User: How can a nanobody grip a site where greasy helix side chains sit beside charged groups and loops with exposed polar backbone? The target is a DNA-binding MurR/RpiR family transcriptional regulator from Hyphomicrobiales.

Target: MPQHIRNLGSPPTSFEELKRAIACRNVTFPLRVENVAKRVLAKPELIAFGSTTAIASDCGVSVSTVMRFVAHIGFHDIAEARTIFRSELCRRQNFGKPNP

Starting nanobody: EVQLVESGGGLVQPGGSLRLSCAASGRTFDIVRMAWYRQAPGKGRELVAGIRSIGTTEYADSVKGRFTISRDNAKNTLYLQMNSLRPEDTAVYYCVARVVVIDEDDDSGPTLPDYWGQGTLVTVSS

Predicted complex (target, then binder):
């Protein structure tokens, strides 16, 4: 049995896994939640470091919409979600220096 | 508020197939996960299959390869296709929806309660 089938029900464990899950499905997000998704995938620092109010302001939505997004991607709260976004920023920085 | 109505249960012979349906109504935009649970006589409830808003699925080991969960977003309906049924699949099957609830007057954050249908009986017997 492929090992990934047994683990498909878990929340995403990485930013890339989240992007892939969103890209591989029919859109089921409400329109305003989709606006949050587009913005935070393009700009992961929003969730990694921003307050829910700051995220909402940047996305042009309510704080409730930001919280709905977090629940829709499989997390109980924004603190859980931040881990994969912060890990992505660390990956991009590669200790502050771009690779060739 | 979400209401869930299951249908499709019944008596089927071993090796047969059955498709369960669960129609969701109410605040369906707030549903973040749907699942099928089952309860056999004298046993606790167990997860059979689940599907999230982002489309990822999960299955109990005992049903992998035989059962398929799917969702029709246009009809807000969850399905469970059950093939190669065995007597041990006999149970009451429940549709479950996890809903995000946000009380804007309360700063304790969102909650994720589960709403349950009434169940549909599946009996696999000769």
């Amino acid at each position: 049995m492929p090992q990934h089938i047994r683990n498909l029900g878990s929340p995403p464990t990485s930013f890339e896994e989240l992007k892939r899950a969103i890209a591989c499905r029919n859109v089921t997000f409400p329109l305003r939640v989709e606006n949050v998704a587009k913005r935070v995938l393009a700009k992961p620092e929003l969730i990694a470091f921003g307050s829910t109010t700051a995220i909402a302001s940047d996305c042009g939505v309510s704080v409730s919409t930001v919280m709905r997004f977090v629940a829709h991607i499989g997390f109980h709260d924004i603190a859980e979600a931040r881990t994969i976004f912060r890990s992505e920023l660390c990956r991009r920085q590669n200790f502050g220096k771009p690779n060739p | 508020e979400v209401q869930l109505v299951e249908s499709g249960g019944g008596l089927v012979q071993p090796g047969g197939s059955l498709r369960l349906s669960c129609a969701a109504s109410g605040r369906t935009f707030d549903i973040v996960r749907m699942a099928w649970y089952r309860q056999a006589p004298g046993k606790g409830r167990e997860l059979v299959a689940g599907i999230r808003s982002i489309g990822t699925t999960e299955y109990a080991d005992s049903v992998k390869g035989r059962f398929t969960i799917s969702r029709d977003n246009a009809k807000n309906t969850l399905y469970l296709q059950m093939n190669s049924l065995r007597p041990e699949d006999t149970a009451v099957y429940y549709c479950v929806a996890r809903v995000v609830v946000i009380d804007e007057d309360d700063d304790s954050g969102p909650t994720l309660p589960d709403y349950w249908g009434q169940g549909t009986l599946v009996t696999v017997s000769s």

Model: It must cover nonpolar surface while giving buried polar groups new partners in place of water. All structures and binding outcomes here are computed, with no binder made or measured. Numbering runs sequentially along each chain, and residues are the binder's unless marked as the target's.

User: D30 forms a salt bridge with target R68, and R52 hydrogen-bonds to the backbone of target G9 and S10. What do D30R and R52L do together?

Model: The mutant ranks lower than the start, which remains the baseline. Its placement is uncertain, but charge repulsion and leucine's inability to replace those hydrogen bonds could both contribute.

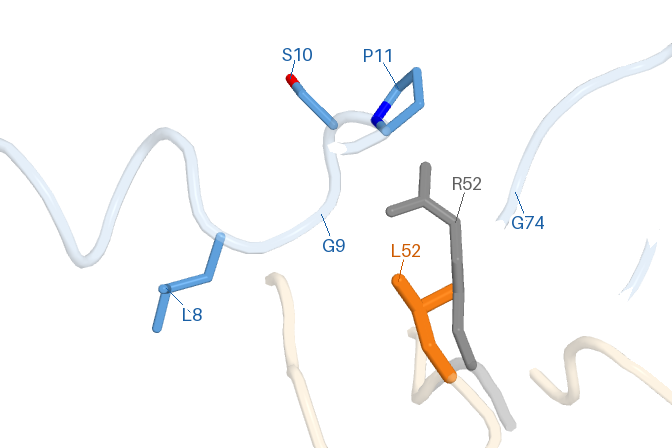
R52L is overlaid on the earlier pose near target G9 and S10, with the old side chain gray, the new orange and target residues blue. Throughout, dashed lines are the polar contacts of just the one model drawn; a bond that most other predictions lack is treated as absent in the text.

User: What about E58M with P110L? E58 grazes target G9, while P110 in CDR3 rests against target M67.

Model: Predicted affinity decreases, so neither is kept. No reliable bound structure emerges to show which mutation is responsible.

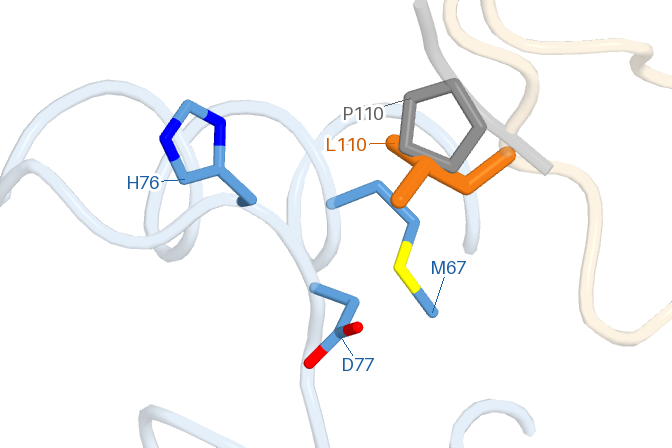
P110L is shown with target M67, H76 and D77.

User: S53 in CDR2 touches and hydrogen-bonds to target H72, whereas E104 has no lasting partner. How do S53T and E104D fare?

Model: The pair scores below the baseline and is dropped. Both changes are chemically modest, and without a dependable pose the cause stays open.

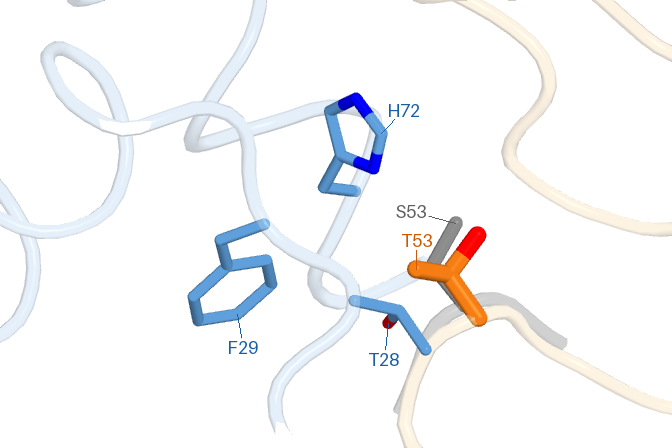
S53T is overlaid on the earlier pose near target F29 and H72.

User: And R33Y with P110M? R33 in CDR1 makes no consistent contact, and P110 meets target M67.

Model: This mutant ranks higher and becomes the baseline. Y33 lies against target L8 and G9, M110 spans target M67, V70, A71 and H76, and R98 gains a hydrogen bond to the backbone of target I5. The aromatic ring and flexible methionine probably bury more nonpolar surface, though their contributions cannot be separated.

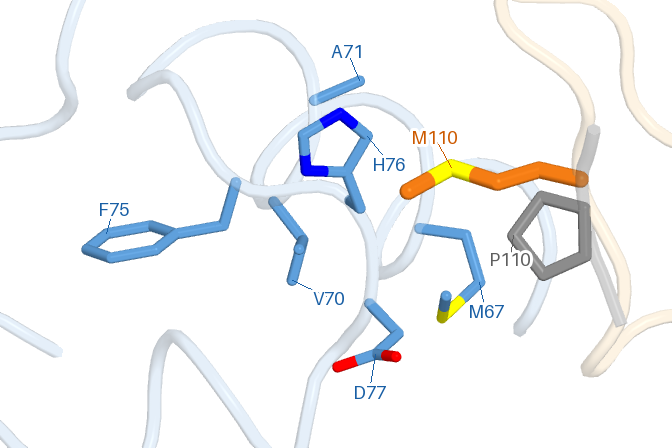
P110M is shown with target M67, V70, A71 and H76.

User: R52 still bonds to the backbone of target G9 and S10. What happens with R52K?

Model: It is predicted to be harmless but no better, so arginine stays. K52 instead makes a backbone hydrogen bond with target N26, which may offset the lost contacts.

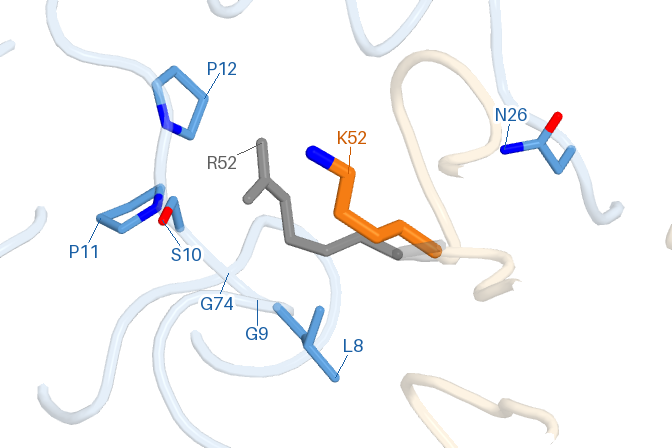
R52K is shown with target G9, S10 and N26.

User: Suppose S53T comes with R98E. S53 bonds to target H72, and R98 lies along target I5 and L8, hydrogen-bonding to their backbone.

Model: Predicted affinity decreases sharply, and the baseline stands. The model cannot place this mutant reliably. Glutamate cannot donate hydrogen bonds to backbone carbonyls as arginine can, a plausible cost, though S53T may contribute.

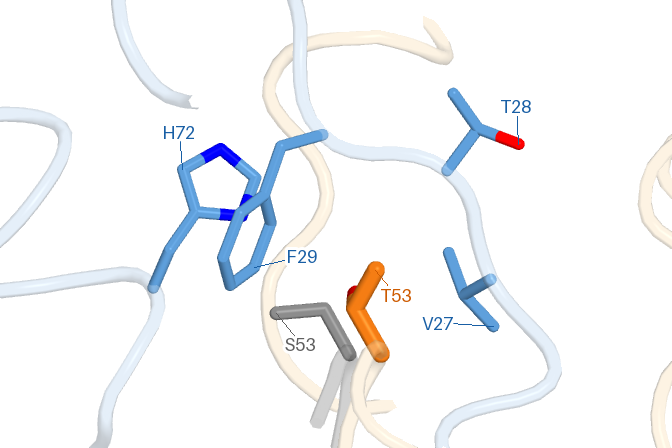
S53T is overlaid on the earlier pose near target V27, F29 and H72.

User: I31 in CDR1 only brushes target H72. What does I31N do?

Model: By the model, this mutant is far less likely to bind, and it is discarded. No pose is trustworthy, and so slight a contact does not explain the loss. Perhaps the hydrophobic isoleucine supports the shape of CDR1.

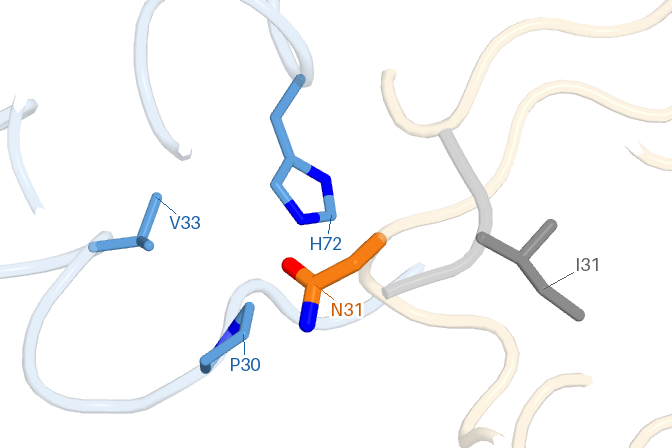
I31N is overlaid on the earlier pose near target P30, V33 and H72.

User: How about R27I with R52K? R27 has no stable contact, and R52 holds the backbone of target G9 and S10.

Model: They score far below the baseline and are rejected, with no clear binding geometry. Since R52K alone is tolerated, suspicion falls on R27I or the combination, for reasons the contacts do not reveal.

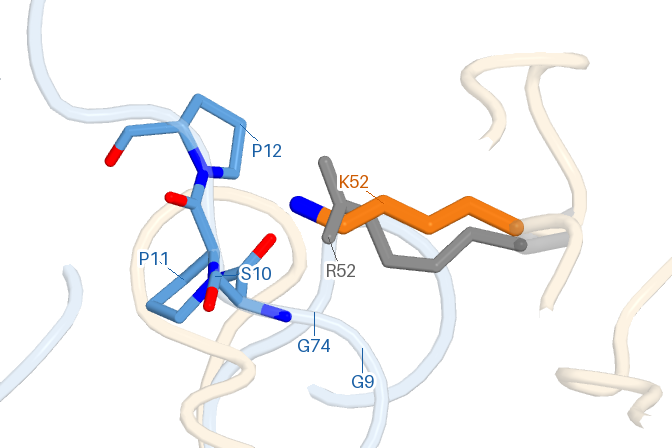
R52K is overlaid on the earlier pose near target G9 and S10.

User: The binder's F29 touches target P30 and makes a backbone hydrogen bond with target H72. What follows from F29D?

Model: Predicted affinity increases, and D29 joins the baseline. Both contacts persist, so the ring appears unnecessary, but they do not explain the gain.

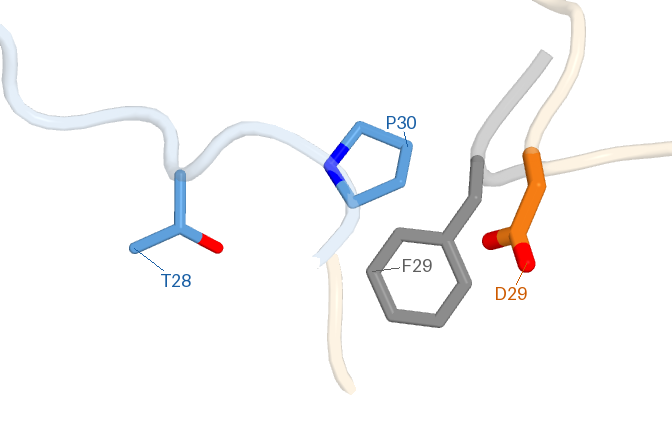
F29D is shown with target T28 and P30.

User: Neither D107 nor S108 in CDR3 steadily engages the target. What about D107E with S108T?

Model: The pair is predicted to be helpful and is carried forward. E107 touches target V63 and hydrogen-bonds to the backbone of target S64, while T108 skims target T52, V63 and M67. Glutamate's extra reach may help, but neither mutation is isolated.

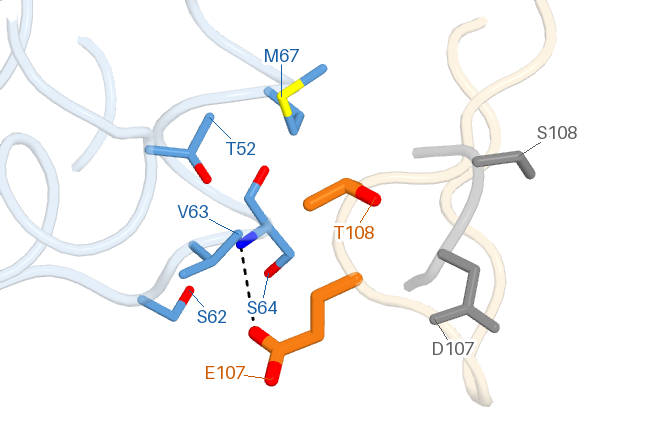
D107E and S108T are shown near target T52, V63 and S64, with the old binder overlaid on the new pose.

User: Y33 now contacts target L8 and G9, bonding to the latter's backbone, and M110 covers target M67, V70, A71 and H76. What if Y33R and M110P restore the original residues?

Model: The mutant ranks far lower, so Y33 and M110 stay. The binder shifts, R33 finds no steady partner, P110 reaches only target M67, and E107 loses its contacts. This suggests that the larger footprint helps hold the pose.

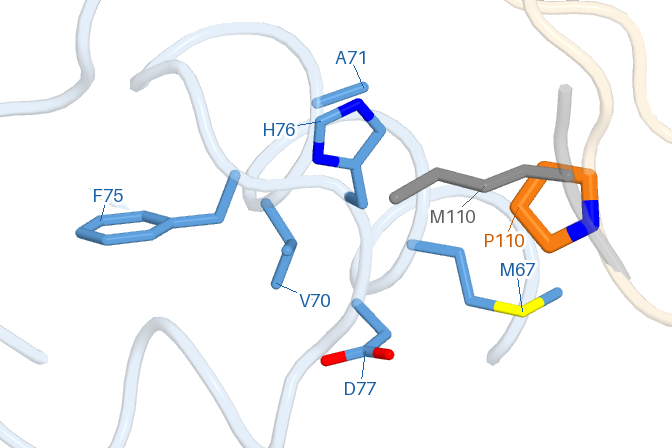
M110P is shown with target M67, V70, A71 and H76.

User: And E107P, where glutamate touches target V63 and bonds to the backbone of target S64?

Model: Predicted affinity is essentially unchanged, and E107 remains. Proline sits against both target residues without the hydrogen bond, so close packing may serve equally well.

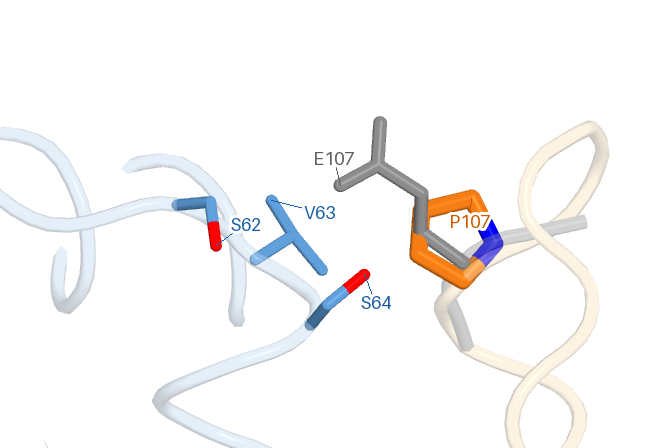
E107P is shown with target S62, V63 and S64.

User: G109 in CDR3 has no regular contact with the target. How does G109R fare?

Model: It scores above the baseline and replaces it. R109 has no regular contact either, although framework N73 gains a hydrogen bond to the backbone of target T28. The effect may be indirect, perhaps because replacing glycine restricts the loop.

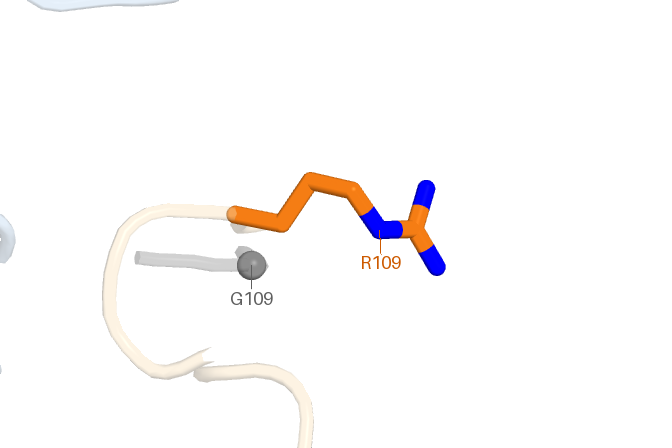
G109R is shown with no target residue near enough to draw.

User: L112 leans on target H76. What does L112F change?

Model: The mutant ranks about level, so leucine stays. F112 touches target A71 and H76, and N73 meets target V27. However, M110 loses target H76, T56 loses target A21, and R98 loses its bond to target L8, so gains and losses may cancel.

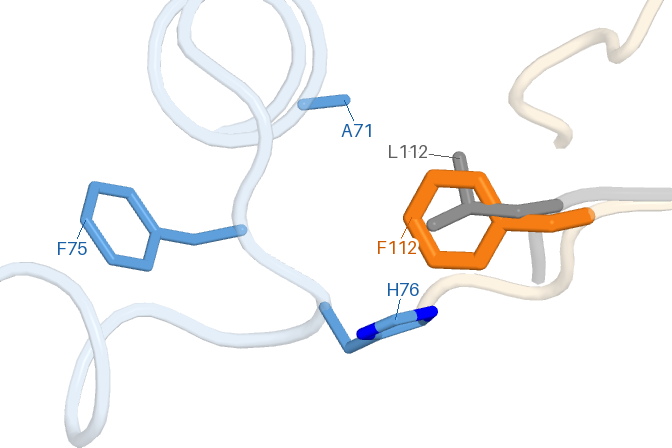
L112F is shown with target A71, F75 and H76.

User: Consider S53T with M110P. S53 lies against target F29 and H72, bonding to the histidine, and M110 spans target M67, V70, A71 and H76.

Model: Together they are predicted to be harmful and are not adopted. T53 keeps the histidine bond and adds backbone hydrogen bonds with target N26 and V27, but P110 retains only target M67, and T56, N73 and R98 lose contacts. Reduced nonpolar coverage may outweigh the additions, although threonine could share the blame.

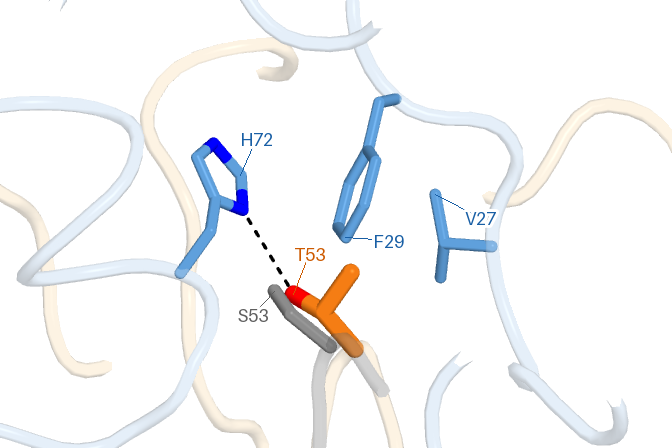
S53T is shown with target V27, F29 and H72.

User: What if M110P, at that same patch, is paired with L112Y, where leucine touches target H76?

Model: This mutant ranks lower, leaving the baseline intact. Y112 contacts target A71 and H76 and hydrogen-bonds to the backbone of target F75 and H76, while P110 again reaches only target M67. Contacts elsewhere come and go. Tyrosine's new bonds apparently cannot make up for the missing methionine.

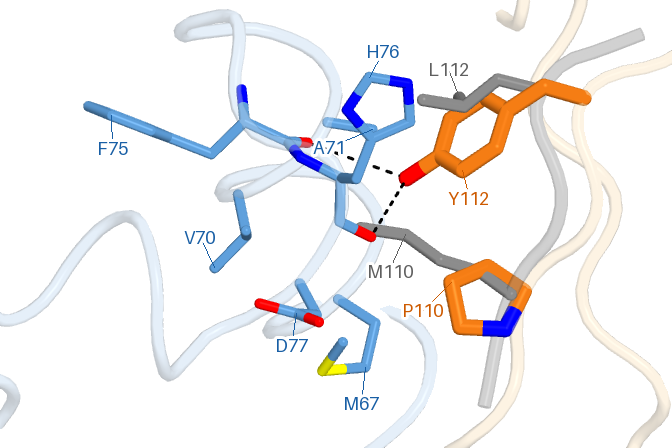
M110P and L112Y are shown with target M67, A71, F75 and H76.

User: Y33 rests on target L8 and G9, and D114 lightly touches target H4 and L8. What about Y33F with D114N?

Model: The pair is predicted to be harmless, without a gain, so the baseline holds. F33 keeps only target L8, N114 grazes target Q3 and I5, and T56 loses target A21. The ring at position 33 may matter more than its hydroxyl.

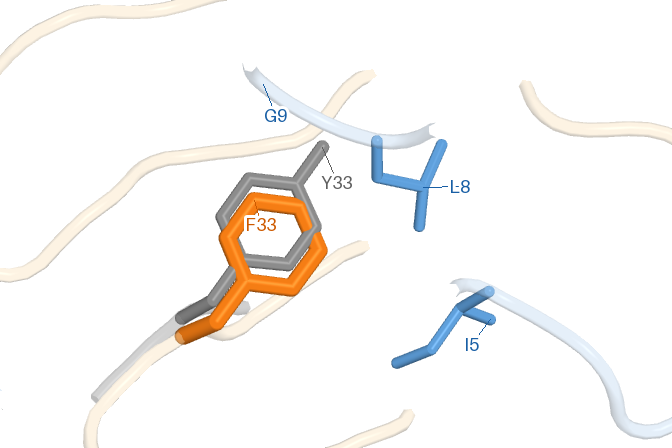
Y33F is shown with target I5, L8 and G9.

User: Which design ranks highest overall?

Model: The one carrying F29D, R33Y, D107E, S108T, G109R and P110M. It scores far above the start and has a confidently predicted interface.

Final nanobody: EVQLVESGGGLVQPGGSLRLSCAASGRTDDIVYMAWYRQAPGKGRELVAGIRSIGTTEYADSVKGRFTISRDNAKNTLYLQMNSLRPEDTAVYYCVARVVVIDEDDETRMTLPDYWGQGTLVTVSS

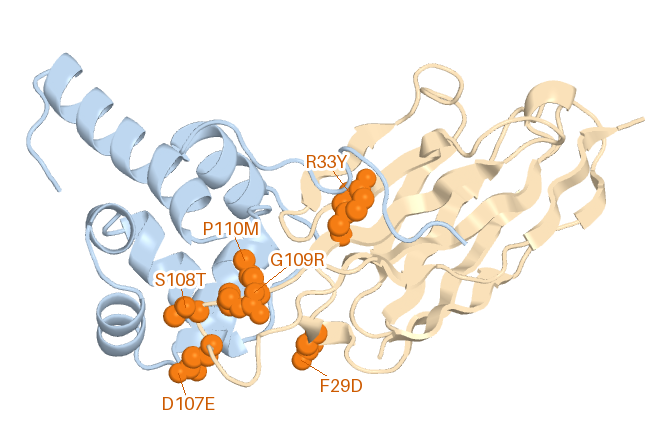
The final complex shows the target in pale blue and the binder in pale orange, with side chains that differ from the start as orange spheres.

User: What does this target want from a binder?

Model: The predictions favor broad nonpolar coverage bordered by hydrogen bonds. That means a long, flexible hydrophobic residue at 110, over target M67, V70, A71 and H76, and an aromatic ring at 33 against target L8. V32 and V100 also cover target A71, and I54 nestles among target A21, I22, F29 and I73, though these positions are never varied.

The favored polar arrangement keeps serine at 53 for target H72, donors at 52 and 98 for the backbone of target S10 and L8, and an acid at 30 opposite target R68. Much of this evidence comes from paired mutations. Single mutations favor aspartate at 29 and arginine at 109, while 52 tolerates lysine, 107 proline and 112 phenylalanine.

The predictions argue against asparagine at 31, and against the combinations that reverse charge at 30 or 98, put threonine at 53, return proline to 110 or replace R27. A residue with little target contact is not necessarily free to change.